# Nanobody designs against a Gluconobacter Secretin/TonB short N-terminal domain-containing protein

Target sequence: MLRIETKALAAAVAELARKTKCPVLVDEELLRGGKSIAIAGVYTPREALIRLLGNAELDVVETVQGLAVMPVSYRAAHCMDHAERM

Starting nanobody (both chains are numbered sequentially): QVQLVESGGGSVQAGGSLRLSCAASGYTFSTNATGWFRQAPGKEREGVAALIAEIGLAYYADSVKGRFTVSLDNAKNTVYLQMNSLKPEDTALYYCAATSGGLARLRSADSYDYWGQGTQVTVSA

Here is the predicted structure of the unmutated complex.
Amino acid sequence: MLRIETKALAAAVAELARKTKCPVLVDEELLRGGKSIAIAGVYTPREALIRLLGNAELDVVETVQGLAVMPVSYRAAHCMDHAERM
Amino acid sequence: QVQLVESGGGSVQAGGSLRLSCAASGYTFSTNATGWFRQAPGKEREGVAALIAEIGLAYYADSVKGRFTVSLDNAKNTVYLQMNSLKPEDTALYYCAATSGGLARLRSADSYDYWGQGTQVTVSA
Repeated sequence: MLRIETKALAAAVAELARKTKCPVLVDEELLRGGKSIAIAGVYTPREALIRLLGNAELDVVETVQGLAVMPVSYRAAHCMDHAERM
Repeated sequence: QVQLVESGGGSVQAGGSLRLSCAASGYTFSTNATGWFRQAPGKEREGVAALIAEIGLAYYADSVKGRFTVSLDNAKNTVYLQMNSLKPEDTALYYCAATSGGLARLRSADSYDYWGQGTQVTVSA
């Protein structure tokens, strides 16, 4: 059971990383000025982070080191370049 | 255990370029985040760039965007910072840094556990 109260987004992400023991890799500018929603429930670390971010413009990608937060536009362009031959 | 060695610093006139290198042992850049930081005399250390090489993701401070580029040579386990259009305000001791876990605010110095000794960059007007 994971519970994180509404707070500044950077603080919520730090709490998530601590509670799940899953590292989170993020440029702090992506979190600037944001507030998390409260979450409570059973989540994977990735699911919890996506919910905390609450932002369709950000994506969460699993890496060997931990969860990386990145703009969706960057990931979409990468997938088109790599996965689709035209 | 983890050792980081910066090189490539020097003196250059404004408008010039330098490429810094950070070679590592005990730390694999292809699967771990790397940060570049700088510290001018009398100032706090500031994050200028960060790289998550596994997914090809780099972040830059606003003051260096468009002028600095970070990259990895995986075969040499070496990260580079290409610095173009250098300005006198870029004068600083430059460090690369490595982290072992936790929350990594990628351009915050307190997120990094391992540091090189730094390489001096001096840009004259």

All structures and outcomes here are computed, so every statement about binding reflects a predicted score for the interface, not a measurement.

## Design 1

Changing nanobody Gly101 to Ser and Arg107 to His is computed to be strongly unfavorable. In the starting design, the baseline, these CDR3 residues differ in role: Gly101 only grazes target Pro23, while Arg107 forms a salt bridge with target Asp27. The variant has no reliable placement. Mostly neutral histidine would weaken that charge pairing, though either change could be responsible.

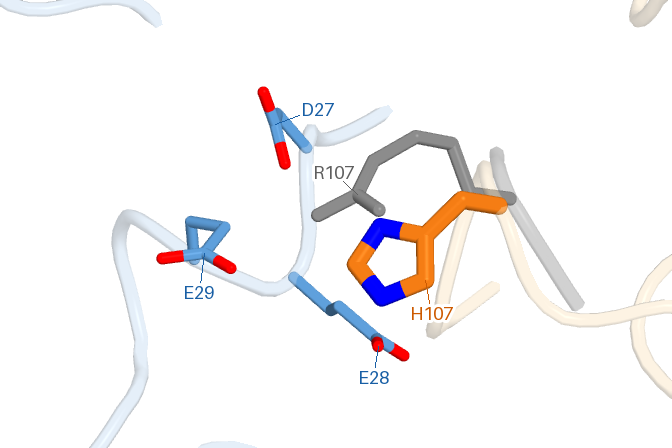
Arg107 to His near target Asp27, Glu28 and Glu29, with the old side chain gray, the new one orange and target residues blue. Throughout, dashed lines are the polar contacts of just the one model drawn; the description keeps to bonds found in a majority of the models.

## Design 2

With Gly56 to Ser, Leu106 to Lys and Ser108 to Ile, the modelled interface deteriorates sharply, and no dependable complex emerges. In the baseline, Gly56 in CDR2 hydrogen-bonds through its backbone to target Tyr74, Leu106 rests on target Leu25 and Val26, and Ser108 hydrogen-bonds to target Glu28. Lysine brings charge to a nonpolar contact and isoleucine lacks serine's hydroxyl, so several causes are plausible.

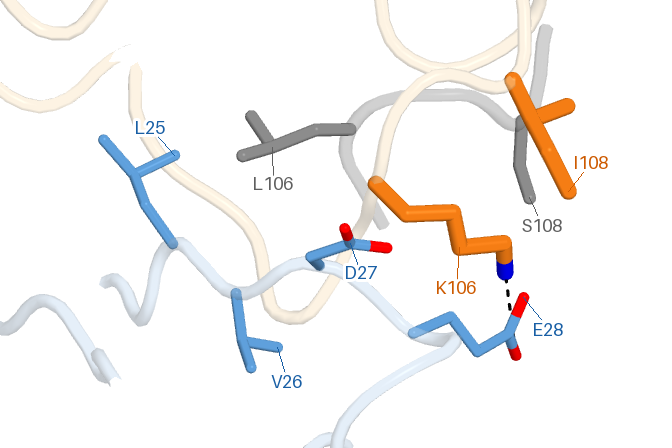
Leu106 to Lys and Ser108 to Ile beside target residues Leu25 through Glu28.

## Design 3

The design carrying Tyr59 to Ile and Arg105 to Trp is superior by the score. Arg105 in CDR3 lay against only target Glu28, whereas tryptophan also reaches Ala10, Val13, Val26 and Leu31, a nonpolar patch suited to a broad ring. Ile59 in CDR2 still touches target Asp27 but gives up the tyrosine's contact with Leu30 and hydrogen bond to the Val69 backbone. Covering the patch is the likelier benefit, though it is not isolated. Both changes enter the baseline.

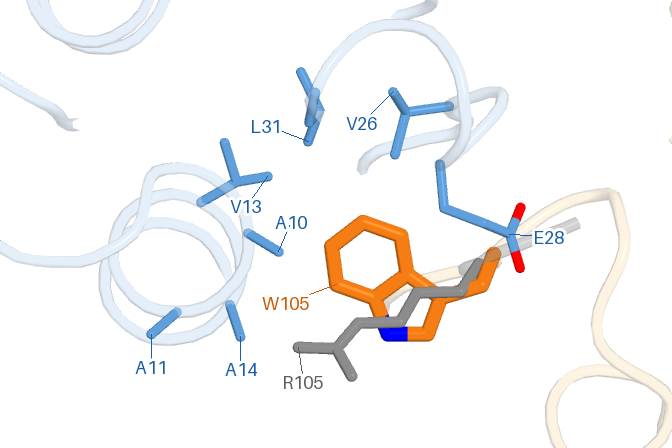
Arg105 to Trp among target Ala10, Val13, Val26, Glu28 and Leu31.

## Design 4

Gly102 to Val improves the modelled interface. The glycine in CDR3 only brushed target Pro23 and Val24. Valine leans on target Lys21 and makes the backbone hydrogen bond to Val24 also seen in the starting design. Its branched side chain may both steady the loop and cover part of the lysine's hydrocarbon stem. Val102 is carried forward.

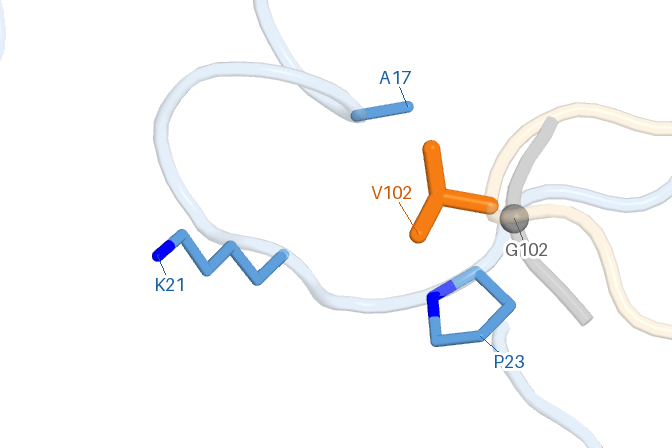
Gly102 to Val near target Ala17, Lys21 and Pro23.

## Design 5

Leu57 to Lys, Ile59 to Tyr and Trp105 to Arg together are far inferior by the score. Arg105 forms a salt bridge with target Glu28 but abandons the nonpolar patch. Lys57 keeps the leucine's contact with target Met70 and loses Tyr74, as do the backbone hydrogen bonds from nanobody Gly56 and Ala58. Nanobody Asp62 also nears target Glu29, a like charge. Lost packing probably outweighs the new charge pair.

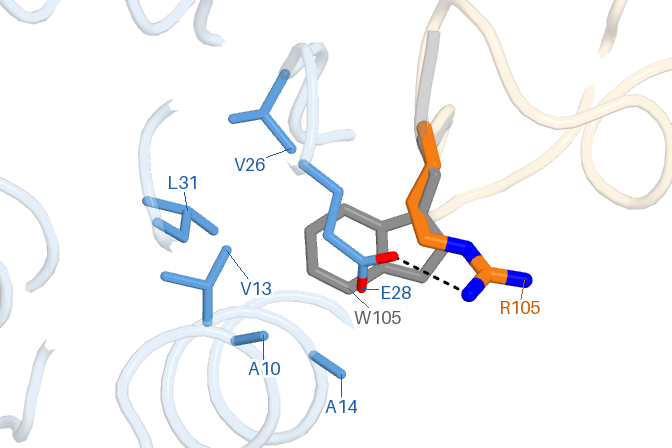
Trp105 to Arg beside target Ala10, Val13, Val26, Glu28 and Leu31.

## Design 6

The combination of Ala58 to Met, Val102 to Asn and Ala104 to Met is computed to be unfavorable. Both methionines reproduce the alanines' contacts, at target Tyr74 and along the Val24 to Val26 strand respectively. Polar Asn102 merely skims the surface, losing valine's packing against target Lys21 and its backbone bond to Val24. That is the most visible loss, although the three effects cannot be separated.

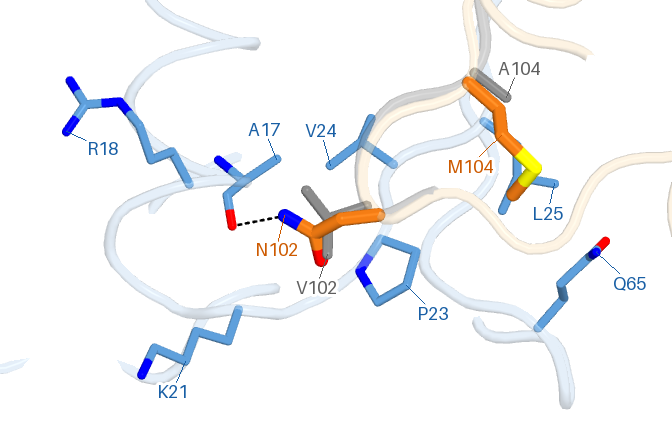
Ala104 to Met and Val102 to Asn near target Lys21, Pro23, Val24 and Leu25.

## Design 7

After Ala33 to Val, Leu51 to Gln and Leu103 to Ile, the modelled interface deteriorates. Val33 in CDR1 keeps its backbone bond to target Gln65 and adds packing there, while position 51 has no lasting target contact in either form. Leu103 spanned target Ala14, Ala17 and Val24, but isoleucine touches only Val24. Branching nearer the backbone may leave it short of the helix.

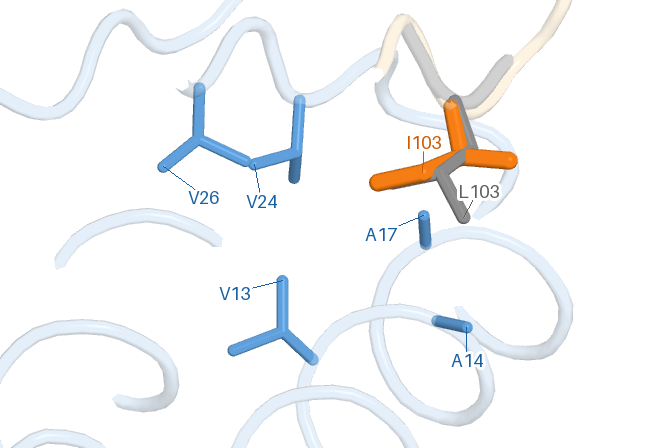
Leu103 to Ile facing target Ala14, Ala17 and Val24.

## Design 8

Val102 to Met with Arg107 to Glu is computed to be highly unfavorable, leaving the nanobody's position uncertain. In the baseline, Val102 meets target Lys21, and Arg107 forms salt bridges with target Asp27 and Glu29. Glutamate would face those acids with a like charge, making repulsion a reasonable explanation, though methionine may contribute.

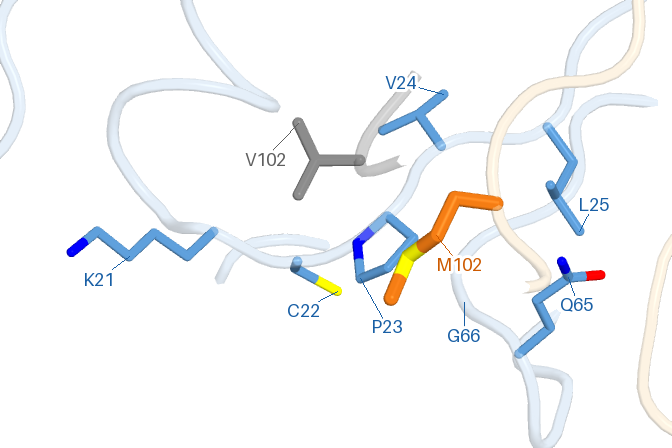
Val102 to Met, overlaid on the baseline pose, near target Lys21, Pro23 and Val24.

## Design 9

Changing Ala53 to Pro and Leu106 to Phe gives a design far inferior by the score, with no trustworthy binding arrangement. Ala53 has no persistent target contact, but proline could distort CDR2. Leu106 fits against target Leu25, Val26 and Asp27, where a rigid ring might be too bulky despite being nonpolar.

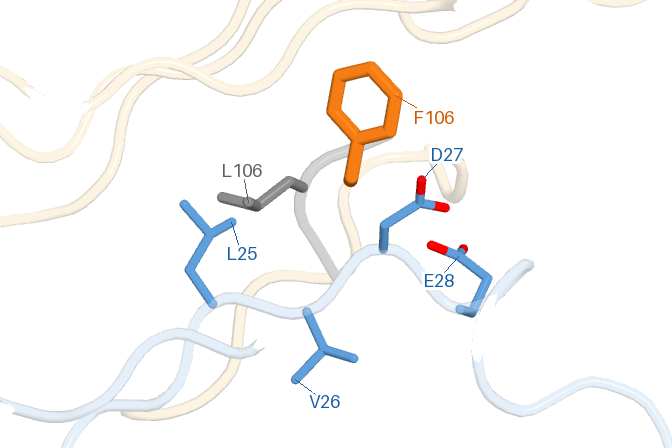
Leu106 to Phe alongside target Leu25, Val26, Asp27 and Glu28.

## Design 10

The modelled interface deteriorates severely with Ala33 to Gly, Ile59 to Gln and Leu106 to Glu, and the complex cannot be placed reliably. Ile59 and Leu106 both touched target Asp27, so the changes replace nonpolar contacts and put a negative charge near an acid. Glycine might also loosen the backbone that bonds to target Gln65.

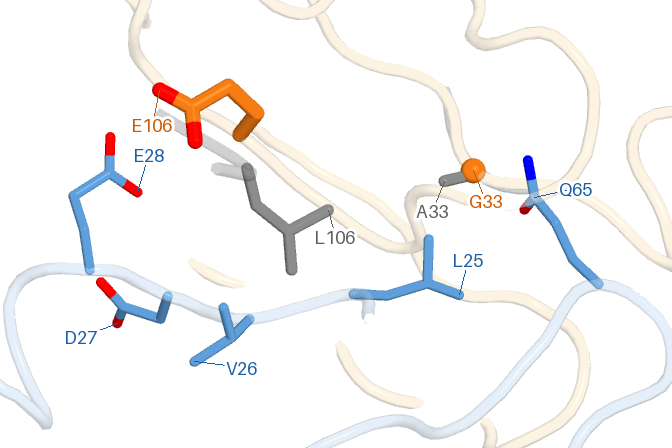
Leu106 to Glu and Ala33 to Gly, superimposed on the baseline pose, with target Leu25 through Glu28 and Gln65.

## Design 11

Glu54 to Pro, Val102 to Ile and Ser108 to Asp are jointly computed to be very unfavorable. Ile102 extends valine's contacts to target Ala17, Cys22 and Pro23. However, Pro54 in CDR2 loses the glutamate's packing and hydrogen bond at target Val64, and nanobody Asn32 and Ala33 let go of target Gln65. Asp108 keeps its backbone bond to target Glu28 but adds a like charge. Disruption around Val64 and Gln65 may dominate.

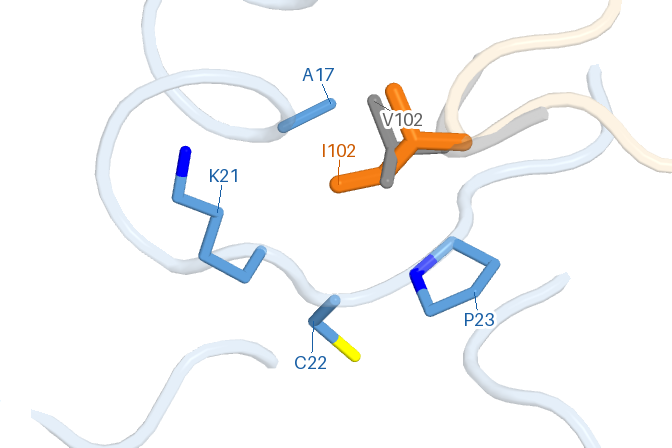
Val102 to Ile against target Ala17, Lys21, Cys22 and Pro23.

## Design 12

Ala104 to Leu alone is inferior by the score. Like alanine, leucine touches target Leu25 and makes backbone bonds to Val24 and Val26. Nearby, nanobody Thr99 loses its backbone bond to target Gln65, and Leu106 loses its contacts with Asp27 and Glu28. In this setting, the extra bulk seems to unsettle the rest of CDR3.

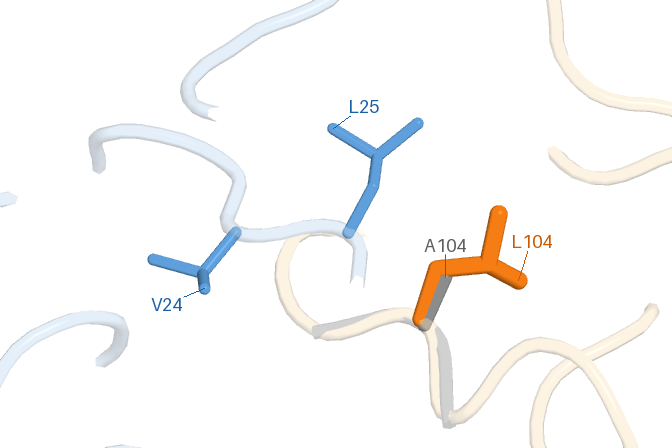
Ala104 to Leu next to target Val24 and Leu25.

## Design 13

With Leu57 to Met, Leu106 to Arg and Ser108 to Arg, the design is far inferior by the score and lacks a credible docked structure. Leu57 had covered target Met70 and Tyr74, and the other two sat by target Leu25 through Glu28. Although arginine complements the nearby acids, these long side chains may not fit where leucine and serine did.

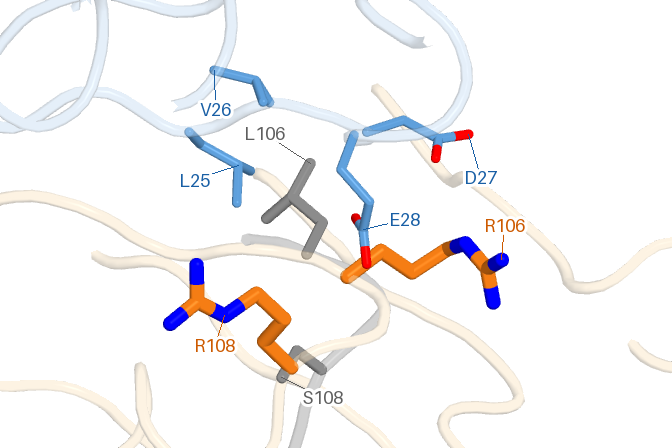
Leu106 to Arg and Ser108 to Arg near target Leu25 through Glu28.

## Design 14

Thr99 to Phe is computed to be unfavorable. This CDR3 position keeps its backbone bond to target Gln65, and the ring adds packing against Gln65 and Leu25. Meanwhile, nanobody Ile52 loses target Leu25, and Leu106 loses Asp27 and Glu28. The ring appears to win its contacts at its neighbours' expense.

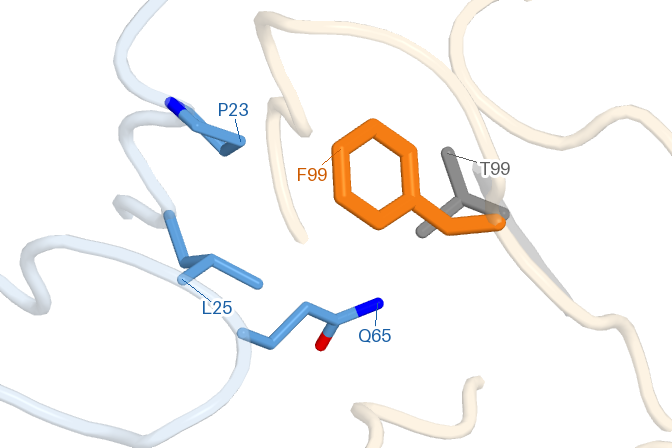
Thr99 to Phe among target Pro23, Leu25 and Gln65.

## Design 15

Leu106 to Ser by itself makes the modelled interface deteriorate drastically, with no convincing pose. Leucine packed along target Leu25 to Asp27 while its backbone bonded to Val26 and Glu28. Serine could in principle make the same backbone bonds, which suggests that leucine's side chain is needed to hold them in place.

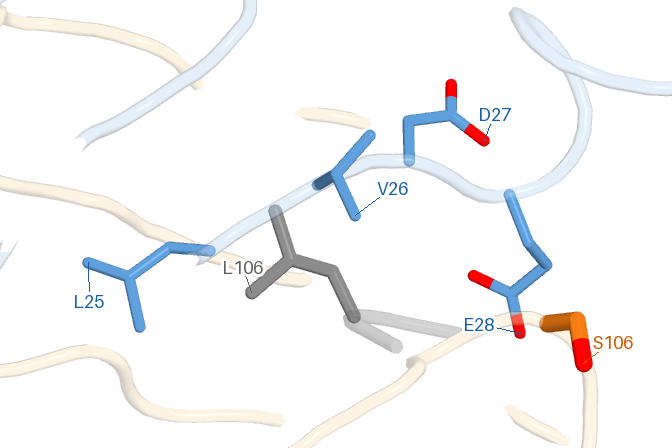
Leu106 to Ser, laid over the baseline pose, beside target Leu25 through Glu28.

## Design 16

Combining Ile59 to Tyr, Trp105 to Arg and Ser108 to Ala is inferior by the score. Tyr59 adds contacts with target Leu30, Val69 and Tyr74, but Ala108 loses serine's backbone bond to target Glu28. As in design 5, Arg105 trades the nonpolar patch for a salt bridge to Glu28, and the nanobody's backbone bonds to Tyr74 disappear. This again favors the Ile59 and Trp105 pairing.

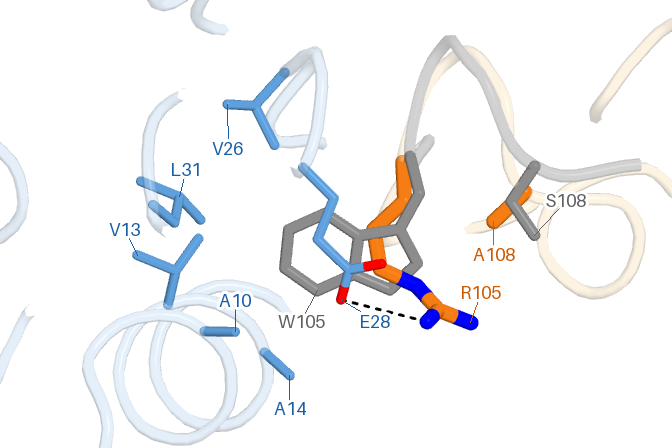
Trp105 to Arg and Ser108 to Ala near target Ala10, Val13, Val26, Glu28 and Leu31.

## Design 17

With Ala58 to Thr, Thr99 to Phe and Ala104 to Leu, the modelled interface improves. Thr58 and Leu104 keep the alanines' contacts, Phe99 adds packing against target Gln65, and nanobody Tyr27 gains a hydrogen bond to Gln65. Nanobody Leu106 loses target Leu25 but retains Asp27 and Glu28, which it lost with Phe99 or Leu104 alone. The two bulky residues may accommodate each other, or Thr58 may help, but the contacts do not settle this. All three join the baseline.

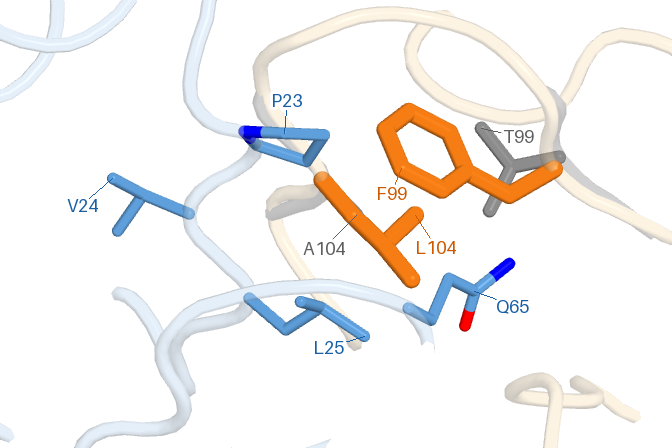
Ala104 to Leu and Thr99 to Phe around target Pro23, Val24, Leu25 and Gln65.

## Design 18

Leu106 to Asn is computed to be strongly unfavorable, and no well-defined complex results. Leucine lay against target Val26 and Asp27. Asparagine is similar in size but polar, so size alone appears insufficient here.

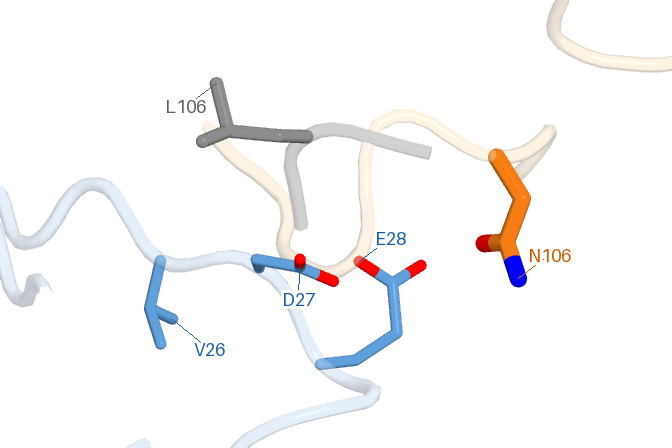
Leu106 to Asn, placed on the baseline pose, with target Val26, Asp27 and Glu28.

## Design 19

Ile52 to Val with Phe99 to Trp is far inferior by the score. Val52 in CDR2 still touches target Leu25. Trp99 spreads onto target Pro23 and Leu25 but loses phenylalanine's backbone bond to Gln65, and nanobody Tyr27 loses its bond there too. The larger ring may crowd this site, although the shorter valine could also matter.

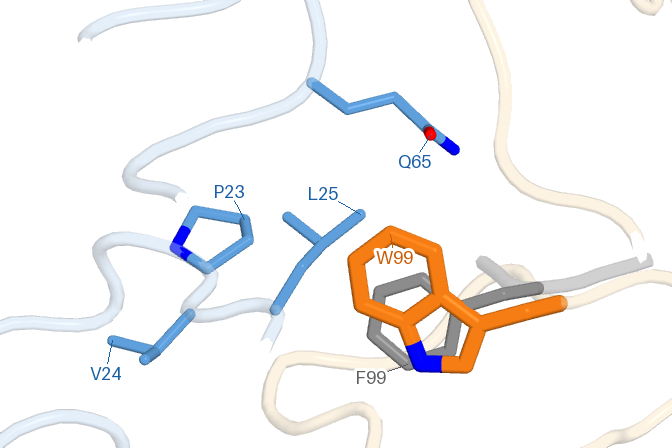
Phe99 to Trp near target Pro23, Val24, Leu25 and Gln65.

## What this target wants from a binder

Design 17 is the best overall, far superior to the start by the score and with a confidently predicted interface. It carries Ala58 to Thr, Tyr59 to Ile, Thr99 to Phe, Gly102 to Val, Ala104 to Leu and Arg105 to Trp.

Its sequence: QVQLVESGGGSVQAGGSLRLSCAASGYTFSTNATGWFRQAPGKEREGVAALIAEIGLTIYADSVKGRFTVSLDNAKNTVYLQMNSLKPEDTALYYCAAFSGVLLWLRSADSYDYWGQGTQVTVSA

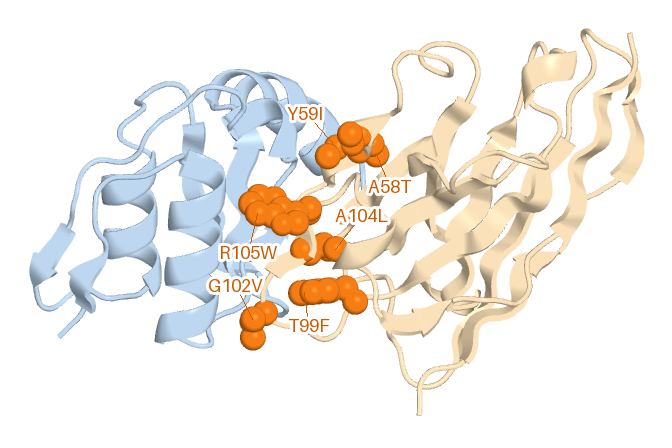
The final complex, with the target pale blue, the nanobody pale orange and side chains that differ from the start as orange spheres.

The predictions favor a CDR3 whose backbone, at positions 102, 104 and 106, pairs with target Val24 and Val26, supported by nonpolar side chains. Val102 meets target Lys21, Leu103 reaches Ala14 and Ala17, and Trp105 covers Ala10, Val13, Val26 and Leu31. Leucine at 106 has the clearest support, since every design replacing it loses a reliable pose, including the single changes to serine and asparagine.

Around this core, they favor positive Arg107 facing target Asp27 and Glu29, and small, polar Ser108 at Glu28. Nanobody Tyr27, Asn32, Ala33 and Phe99 hydrogen-bond to target Gln65, while Glu54 holds Val64, positions 56 to 58 hold Tyr74, and Ile59 rests on Asp27. Much of this evidence comes from combined changes.

The predictions disfavor acids near target Asp27 to Glu29, trading the tryptophan's packing for a salt bridge, and the prolines tried in CDR2. They also disfavor added bulk that costs existing hydrogen bonds: Phe99 and Leu104 help only as a set with Thr58.